# Swapping side chains on a minibinder for an Acinetobacter DnaJ domain-containing protein

The starting design is a 94-residue minibinder that lays its second and third helices against a DnaJ domain-containing protein from Acinetobacter. All structures and binding outcomes here are computational predictions, and none comes from an assay.

Target sequence: MNFYEILHIAENAPDEIIKLAYKGLAQKYHPDRYKGTDANQKMVQIREAYEILSNPIKRTEYDNYLCTRQISQNPYPIRILLS

Starting design: MKKRSRRARELGEKIIELIEEMDNDDLEIAIAVLLNAIDDEEDPEEIFTLFYLYLQSIKEAHKKKGGGKKKSNKKVKRKLIKAIKNLMEEIMKQ

The predicted pose of the binder on its target:
Amino acid sequence: MNFYEILHIAENAPDEIIKLAYKGLAQKYHPDRYKGTDANQKMVQIREAYEILSNPIKRTEYDNYLCTRQISQNPYPIRILLS
Amino acid sequence: MKKRSRRARELGEKIIELIEEMDNDDLEIAIAVLLNAIDDEEDPEEIFTLFYLYLQSIKEAHKKKGGGKKKSNKKVKRKLIKAIKNLMEEIMKQ
């Protein structure tokens, strides 16, 4: 599950949308409101996703990782893109 | 000369269309997003712009996942749509 899926947004989402999604999810899964046993895990996932996606340099590196990972599931196109 | 009222009306209508297609999980998050946007911004037009962009992002994400049919709470949808219409009226009064 990638960071965009964790934040429930598209991979082309603008920075301001990444911030809004993070704030909304953090409020939804805050331990005061969300009583699931996985509250800490969800907050960690949301924070990790935001830490990477809110930084332009880290986001670019993550997007490249995603591109490579998606290509690796079908190896025939990967040699063209990585070359 | 300002054309913000026409843009806000168009955005509000598109927002309502997007809400009608959403499932319960997306609606819950969208409500939280809207409330946070209202807390962060005093300009209703800016709130609309940000919320519209957010809803578009959800719709785009669902297309890539090959979204499934899910049931949604019509009562929650109606309340959210009413809130959007109230914001549209607020912008038009400016």

Along binder helix 2, I29 rests against target H8 and L25, A32 against target G24, and V33 against target L20. Binder E28 and D40 form salt bridges with target K28 and K23, respectively, while binder N36 touches target K23 and hydrogen-bonds to target Q27.

Along helix 3, binder L50 meets target L20, binder L53 meets target I17, and binder Y54 lies across target I9, I17 and A21. Binder S57 and A61 touch I9 in a target loop, and S57 hydrogen-bonds to the backbone of target A10.

Every swap is made in the binder, and each design is compared with the parent sequence, meaning the best design up to that point.

## Design 1: E28R

Does E28R tend to improve or spoil predicted binding?

Result: It tends to spoil it, and the parent sequence stays. Binder E28 pairs with the positive charge of target K28. With arginine, the binder cannot be placed reliably on the target. Repulsion between like charges is a plausible cause.

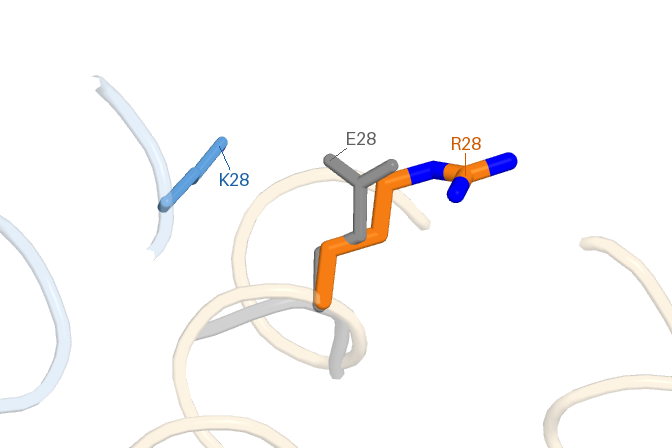
E28R beside target K28, with the old side chain gray, the new one orange and the target blue, as in all close-ups. The close-ups each come from a single predicted structure, whose polar contacts are dashed; the text follows the consensus of the predictions, so the two can differ.

## Design 2: I58M

Could I58M boost the binder's modelled hold on the target?

Result: Yes, it likely boosts binding, and M58 joins the parent sequence. Both side chains only graze target H8 from helix 3. Elsewhere, a hydrogen bond involving the backbone appears between binder D25 and target K28. Flexible, unbranched methionine may settle more easily, but the local contacts do not explain the gain.

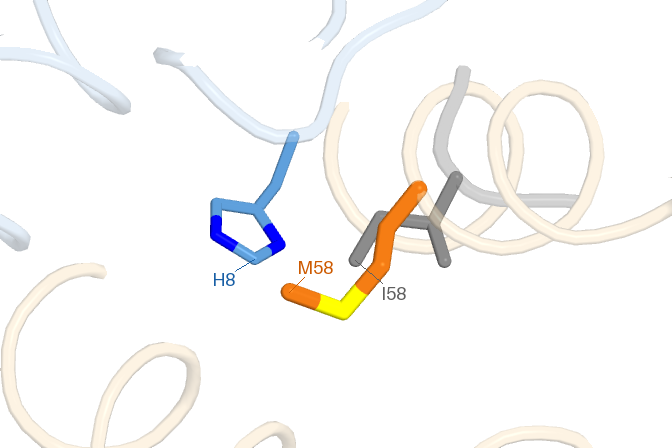
I58M beside target H8.

## Design 3: D26E

Would D26E be predicted to mature affinity, that is, to tighten binding?

Result: Yes, predicted affinity matures, and E26 is carried forward. Neither acidic residue keeps in touch with the target from this helix 2 position. Binder M58 now settles against target H8, while the hydrogen bonds from binder D25 to target K28 and binder N36 to target Q27 disappear. The benefit may be indirect, since glutamate favors helices more than aspartate does.

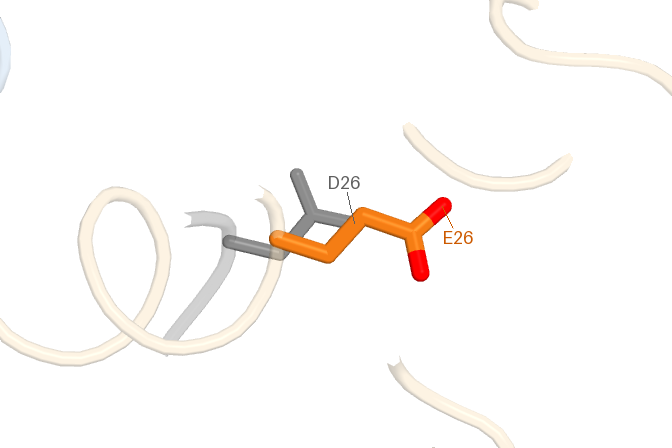
D26E, with no target residue near enough to draw.

## Design 4: A61N

Is A61N expected to improve or spoil binding?

Result: It is expected to spoil it, so A61 stays. On helix 3, alanine touches target I9, and asparagine also reaches target H8. Binder N36 regains its hydrogen bond to target Q27 and binder K64 pairs with target E5, but binder H62 loses its hydrogen bond to target H8. A polar amide may be a poor neighbor for the nonpolar I9.

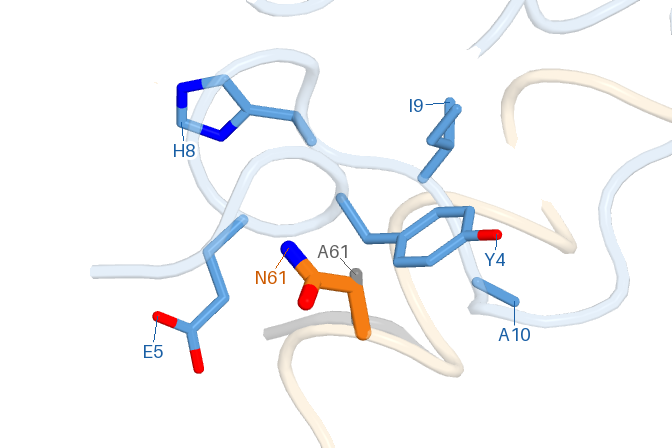
A61N with target E5, H8 and I9.

## Design 5: Y54Q

Could Y54Q boost computed binding?

Result: No, computed binding falls sharply, and the swap is dropped. The binder's tyrosine ring covers target I9, I17 and A21, whereas glutamine yields no dependable model of the complex. A smaller, polar side chain probably cannot replace a broad ring on this hydrophobic patch.

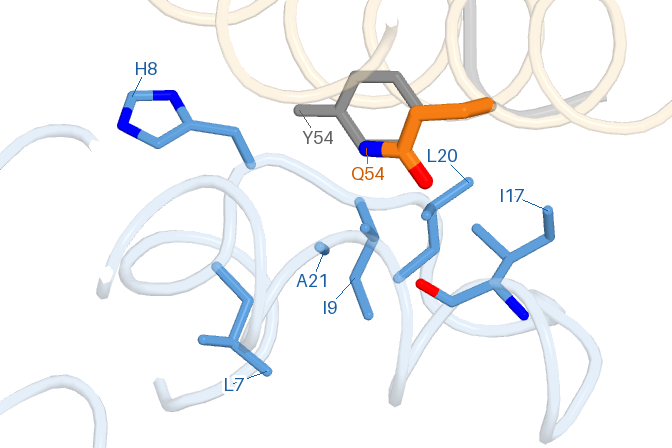
Y54Q with target I9, I17 and A21.

## Design 6: L53R

Would L53R count as an affinity-maturing swap in the model?

Result: No, predicted affinity stays about flat, and L53 remains. Arginine keeps leucine's contact from helix 3 to target I17 and adds a salt bridge to target E16. The cost of taking water away from the charges may cancel their attraction.

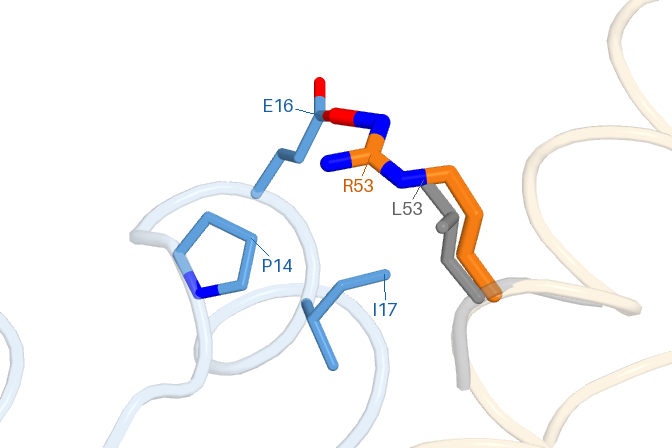
L53R with target P14, E16 and I17.

## Design 7: L50A and Y54I

Do L50A and Y54I together tend to improve or spoil predicted binding?

Result: They spoil it badly, and neither is kept. In the parent sequence, binder L50 leans on target E16 and binder Y54 on target I9, I17 and A21. With both helix 3 side chains shortened, no trustworthy bound arrangement emerges. Lost hydrophobic coverage is a likely cause, though the damage cannot be divided between the swaps.

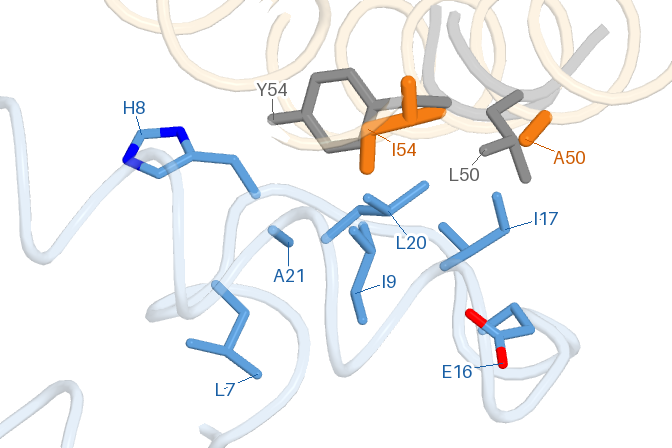
L50A and Y54I with target I9, E16, I17, L20 and A21.

## Design 8: A61L

Could A61L strengthen the binder's predicted grip?

Result: No, modelled binding stays roughly level, and the parent sequence is unchanged. Leucine extends alanine's contact with target I9 to target E5 and H8, while binder H62 loses its hydrogen bond to H8. Gain and loss may balance. A61N loses that bond too, so its loss alone is unlikely to explain why asparagine fares worse.

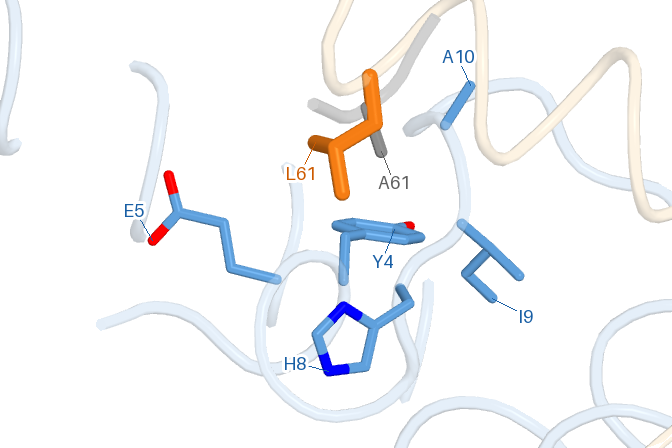
A61L with target E5, H8 and I9.

## Design 9: V33A

Would V33A be expected to mature affinity?

Result: No, predicted affinity erodes severely, so V33 stays. Valine presses on target L20 from helix 2, whereas alanine only brushes target L20 and G24. Binder D25, A32 and A37 gain contacts, but binder E28 loses its salt bridge to target K28, binder I29 leaves target H8, and binder Y54 leaves target I9. Valine's bulk may help seat the whole interface.

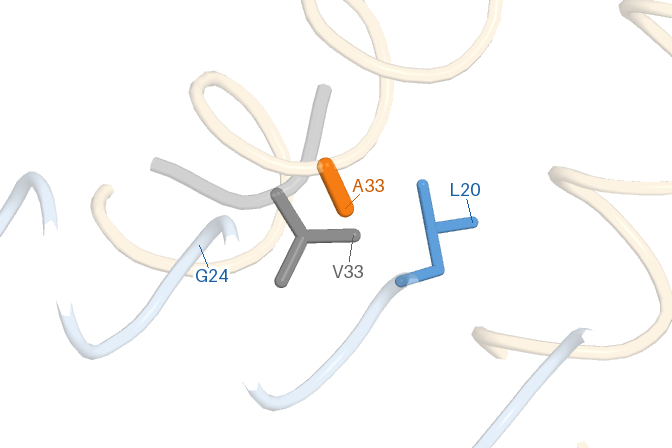
V33A with target L20 and G24.

## Design 10: A37W

Does A37W improve or spoil binding in the model?

Result: It tends to spoil modelled binding and is set aside. Alanine on helix 2 scarcely reaches target L20. Tryptophan makes fuller contact there, but binder L50 comes away from target E16. The large ring may crowd the fit of the neighboring helix.

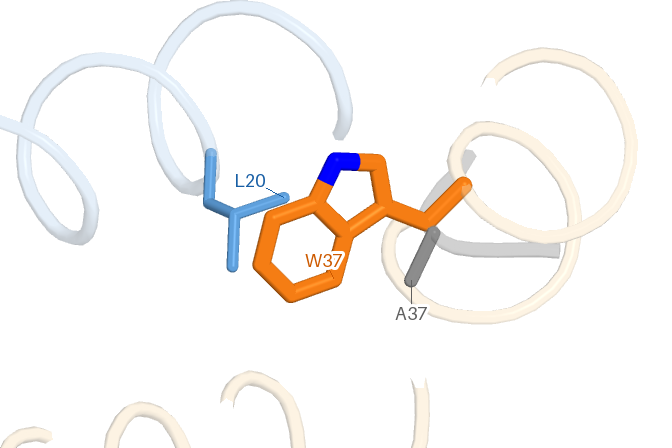
A37W beside target L20.

## Design 11: N36E

Could N36E boost predicted binding to the target?

Result: Yes, it likely does, and E36 enters the parent sequence. Like asparagine, glutamate lies against target K23 from helix 2, and it also meets target G24. Binder A37 now sits against target L20. A negative charge plausibly suits the nearby lysine, although the model shows no salt bridge between them.

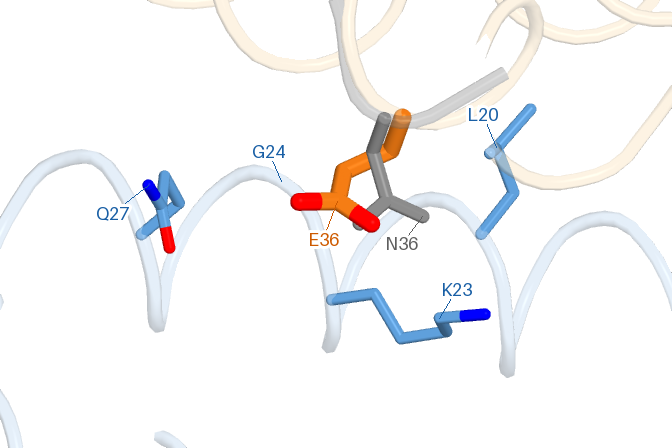
N36E with target L20, K23, G24 and Q27.

## Design 12: K64R

Would K64R be predicted to mature affinity?

Result: No, computed affinity stays essentially flat, and K64 remains. Neither lysine nor arginine makes a lasting contact with the target from this binder loop, so trading one positive side chain for another probably changes little.

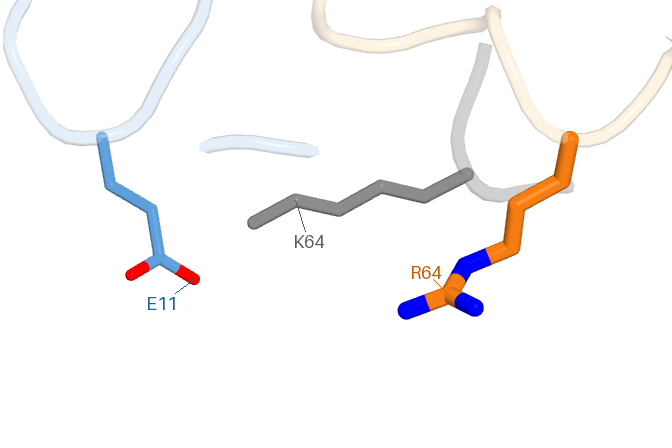
K64R with target E11.

## Design 13: A37V

Is A37V expected to improve or spoil binding?

Result: It is expected to spoil it, and A37 stays. Both side chains touch target L20, but with valine, binder Y54 loses its hydrogen bond to the backbone of target H8, and binder M58 also parts from H8. Together with A37W, this suggests little room for anything larger than alanine.

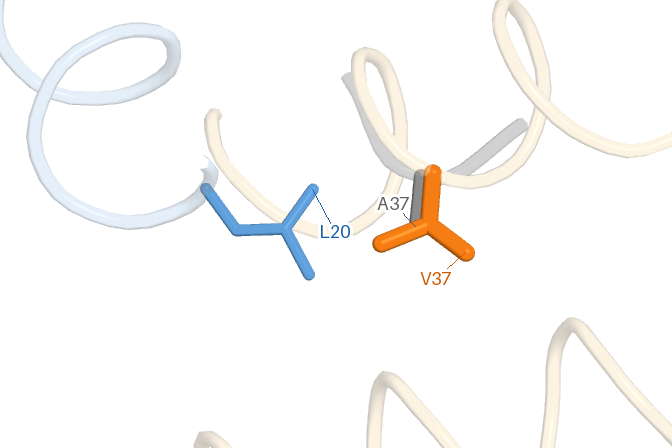
A37V beside target L20.

## Design 14: A61R

Could A61R boost the binder's computed hold?

Result: No, it likely reduces binding, and the swap is dropped. Beyond alanine's contact with target I9, arginine reaches target E5 and H8, forms salt bridges with target E5 and E11, and hydrogen-bonds to the I9 backbone. These gains do not explain the decline. Pinning down a long, charged side chain may cost more than it returns.

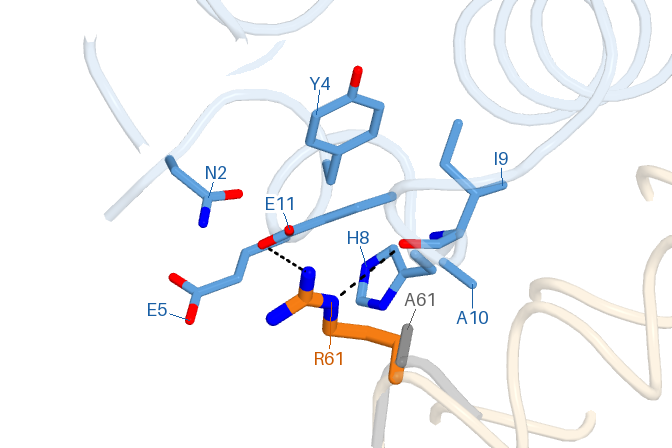
A61R with target E5, H8, I9 and E11.

## Design 15: V33A

Would V33A mature predicted affinity now that the parent sequence carries E36?

Result: No, predicted affinity erodes again, though less steeply, and V33 stays. This time alanine keeps valine's contact with target L20, which binder L50 and Y54 now also touch. However, target H8 loses its backbone hydrogen bond with binder Y54 and its packing with binder H62. The smaller side chain again seems to shift how the binder sits.

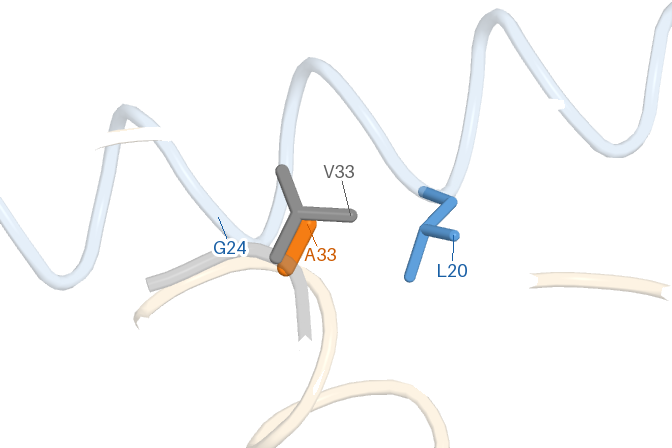
V33A with target L20 and G24.

## Design 16: Y54L

Does Y54L tend to improve or spoil predicted binding?

Result: It spoils it by a wide margin and is not kept. Leucine still touches target I17 and A21 but lacks tyrosine's reach to target I9 and its hydrogen bond to the target H8 backbone. Binder I29, A37 and M58 also lose contact with target K28, L20 and H8, respectively. Hydrophobicity alone appears insufficient without the ring's size and flat shape.

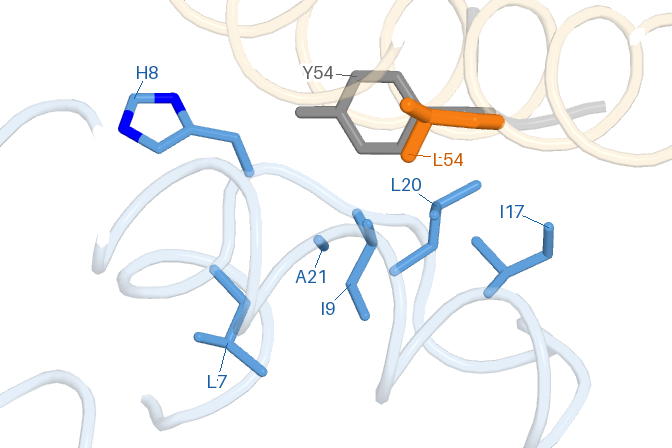
Y54L with target H8, I9, I17 and A21.

## Design 17: E60K

Could E60K boost modelled binding?

Result: No, binding likely stays level, and E60 remains. Glutamate and lysine both rest against target A10 from helix 3. That neighbor is uncharged, which may be why reversing the charge matters so little.

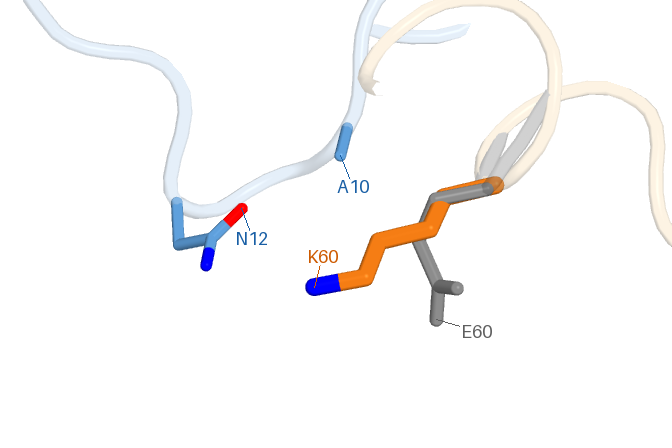
E60K with target A10 and N12.

## Design 18: A61F

Would A61F count as affinity-maturing in the model?

Result: No, predicted affinity erodes sharply, so A61 stays. Phenylalanine adds target E5 and H8 to alanine's contact with target I9. Meanwhile, H8 loses its hydrogen bonds with binder Y54 and H62 and its contact with binder M58. Leucine reaches the same target residues without a clear penalty, so the rigid ring may be wedging this region apart.

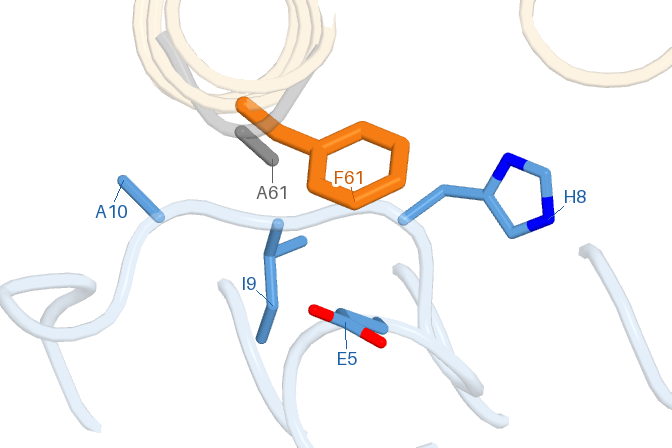
A61F with target E5, H8, I9 and A10.

## Design 19: D25E and Y54F

Do D25E and Y54F together tend to improve or spoil predicted binding?

Result: They tend to improve it, and both are kept. On helix 2, binder D25 has no persistent partner, while E25 lightly brushes target H8. Binder F54 gives up tyrosine's hydrogen bond to the H8 backbone but still covers target I9, I17 and A21. The hydroxyl therefore seems dispensable in this pairing, though neither swap can be credited alone.

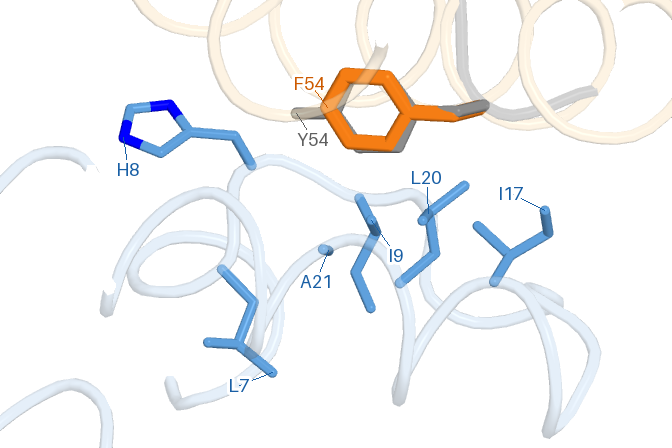
Y54F with target H8, I9, I17 and A21.

## The final design: D25E, D26E, N36E, Y54F and I58M

Design 19 is the best overall. It is predicted to bind far better than the starting design, and its interface is modelled with confidence.

Final sequence: MKKRSRRARELGEKIIELIEEMDNEELEIAIAVLLEAIDDEEDPEEIFTLFYLFLQSMKEAHKKKGGGKKKSNKKVKRKLIKAIKNLMEEIMKQ

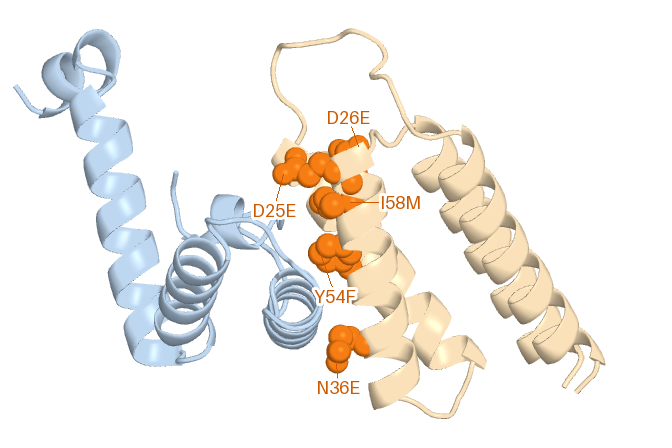
The whole final complex, with the target pale blue, the binder pale orange and the side chains that differ from the start as orange spheres.

## What this target wants from a binder

The predictions favor an aromatic ring at binder position 54, spanning target I9, I17 and A21. Around it, binder L50 and L53 lie against target E16 and I17, S57 hydrogen-bonds to the target A10 backbone, and M58 and H62 meet target H8. Methionine is preferred to isoleucine at 58.

On helix 2, they favor closely sized nonpolar side chains facing target L20: valine at 33 and alanine at 37. Acidic residues suit the target's lysines, with binder E28 at target K28 and binder E36 and D40 at target K23. Glutamate at binder position 26 helps without a direct contact. The roles of D40, S57 and H62 rest on modelled contacts alone, since none is swapped.

The predictions argue against removing the binder's ring at 54, shrinking 33, enlarging 37 or placing arginine at 28. At 61, alanine is enough and leucine is tolerated, while asparagine, arginine and especially phenylalanine weaken predicted binding even though they touch more of the target.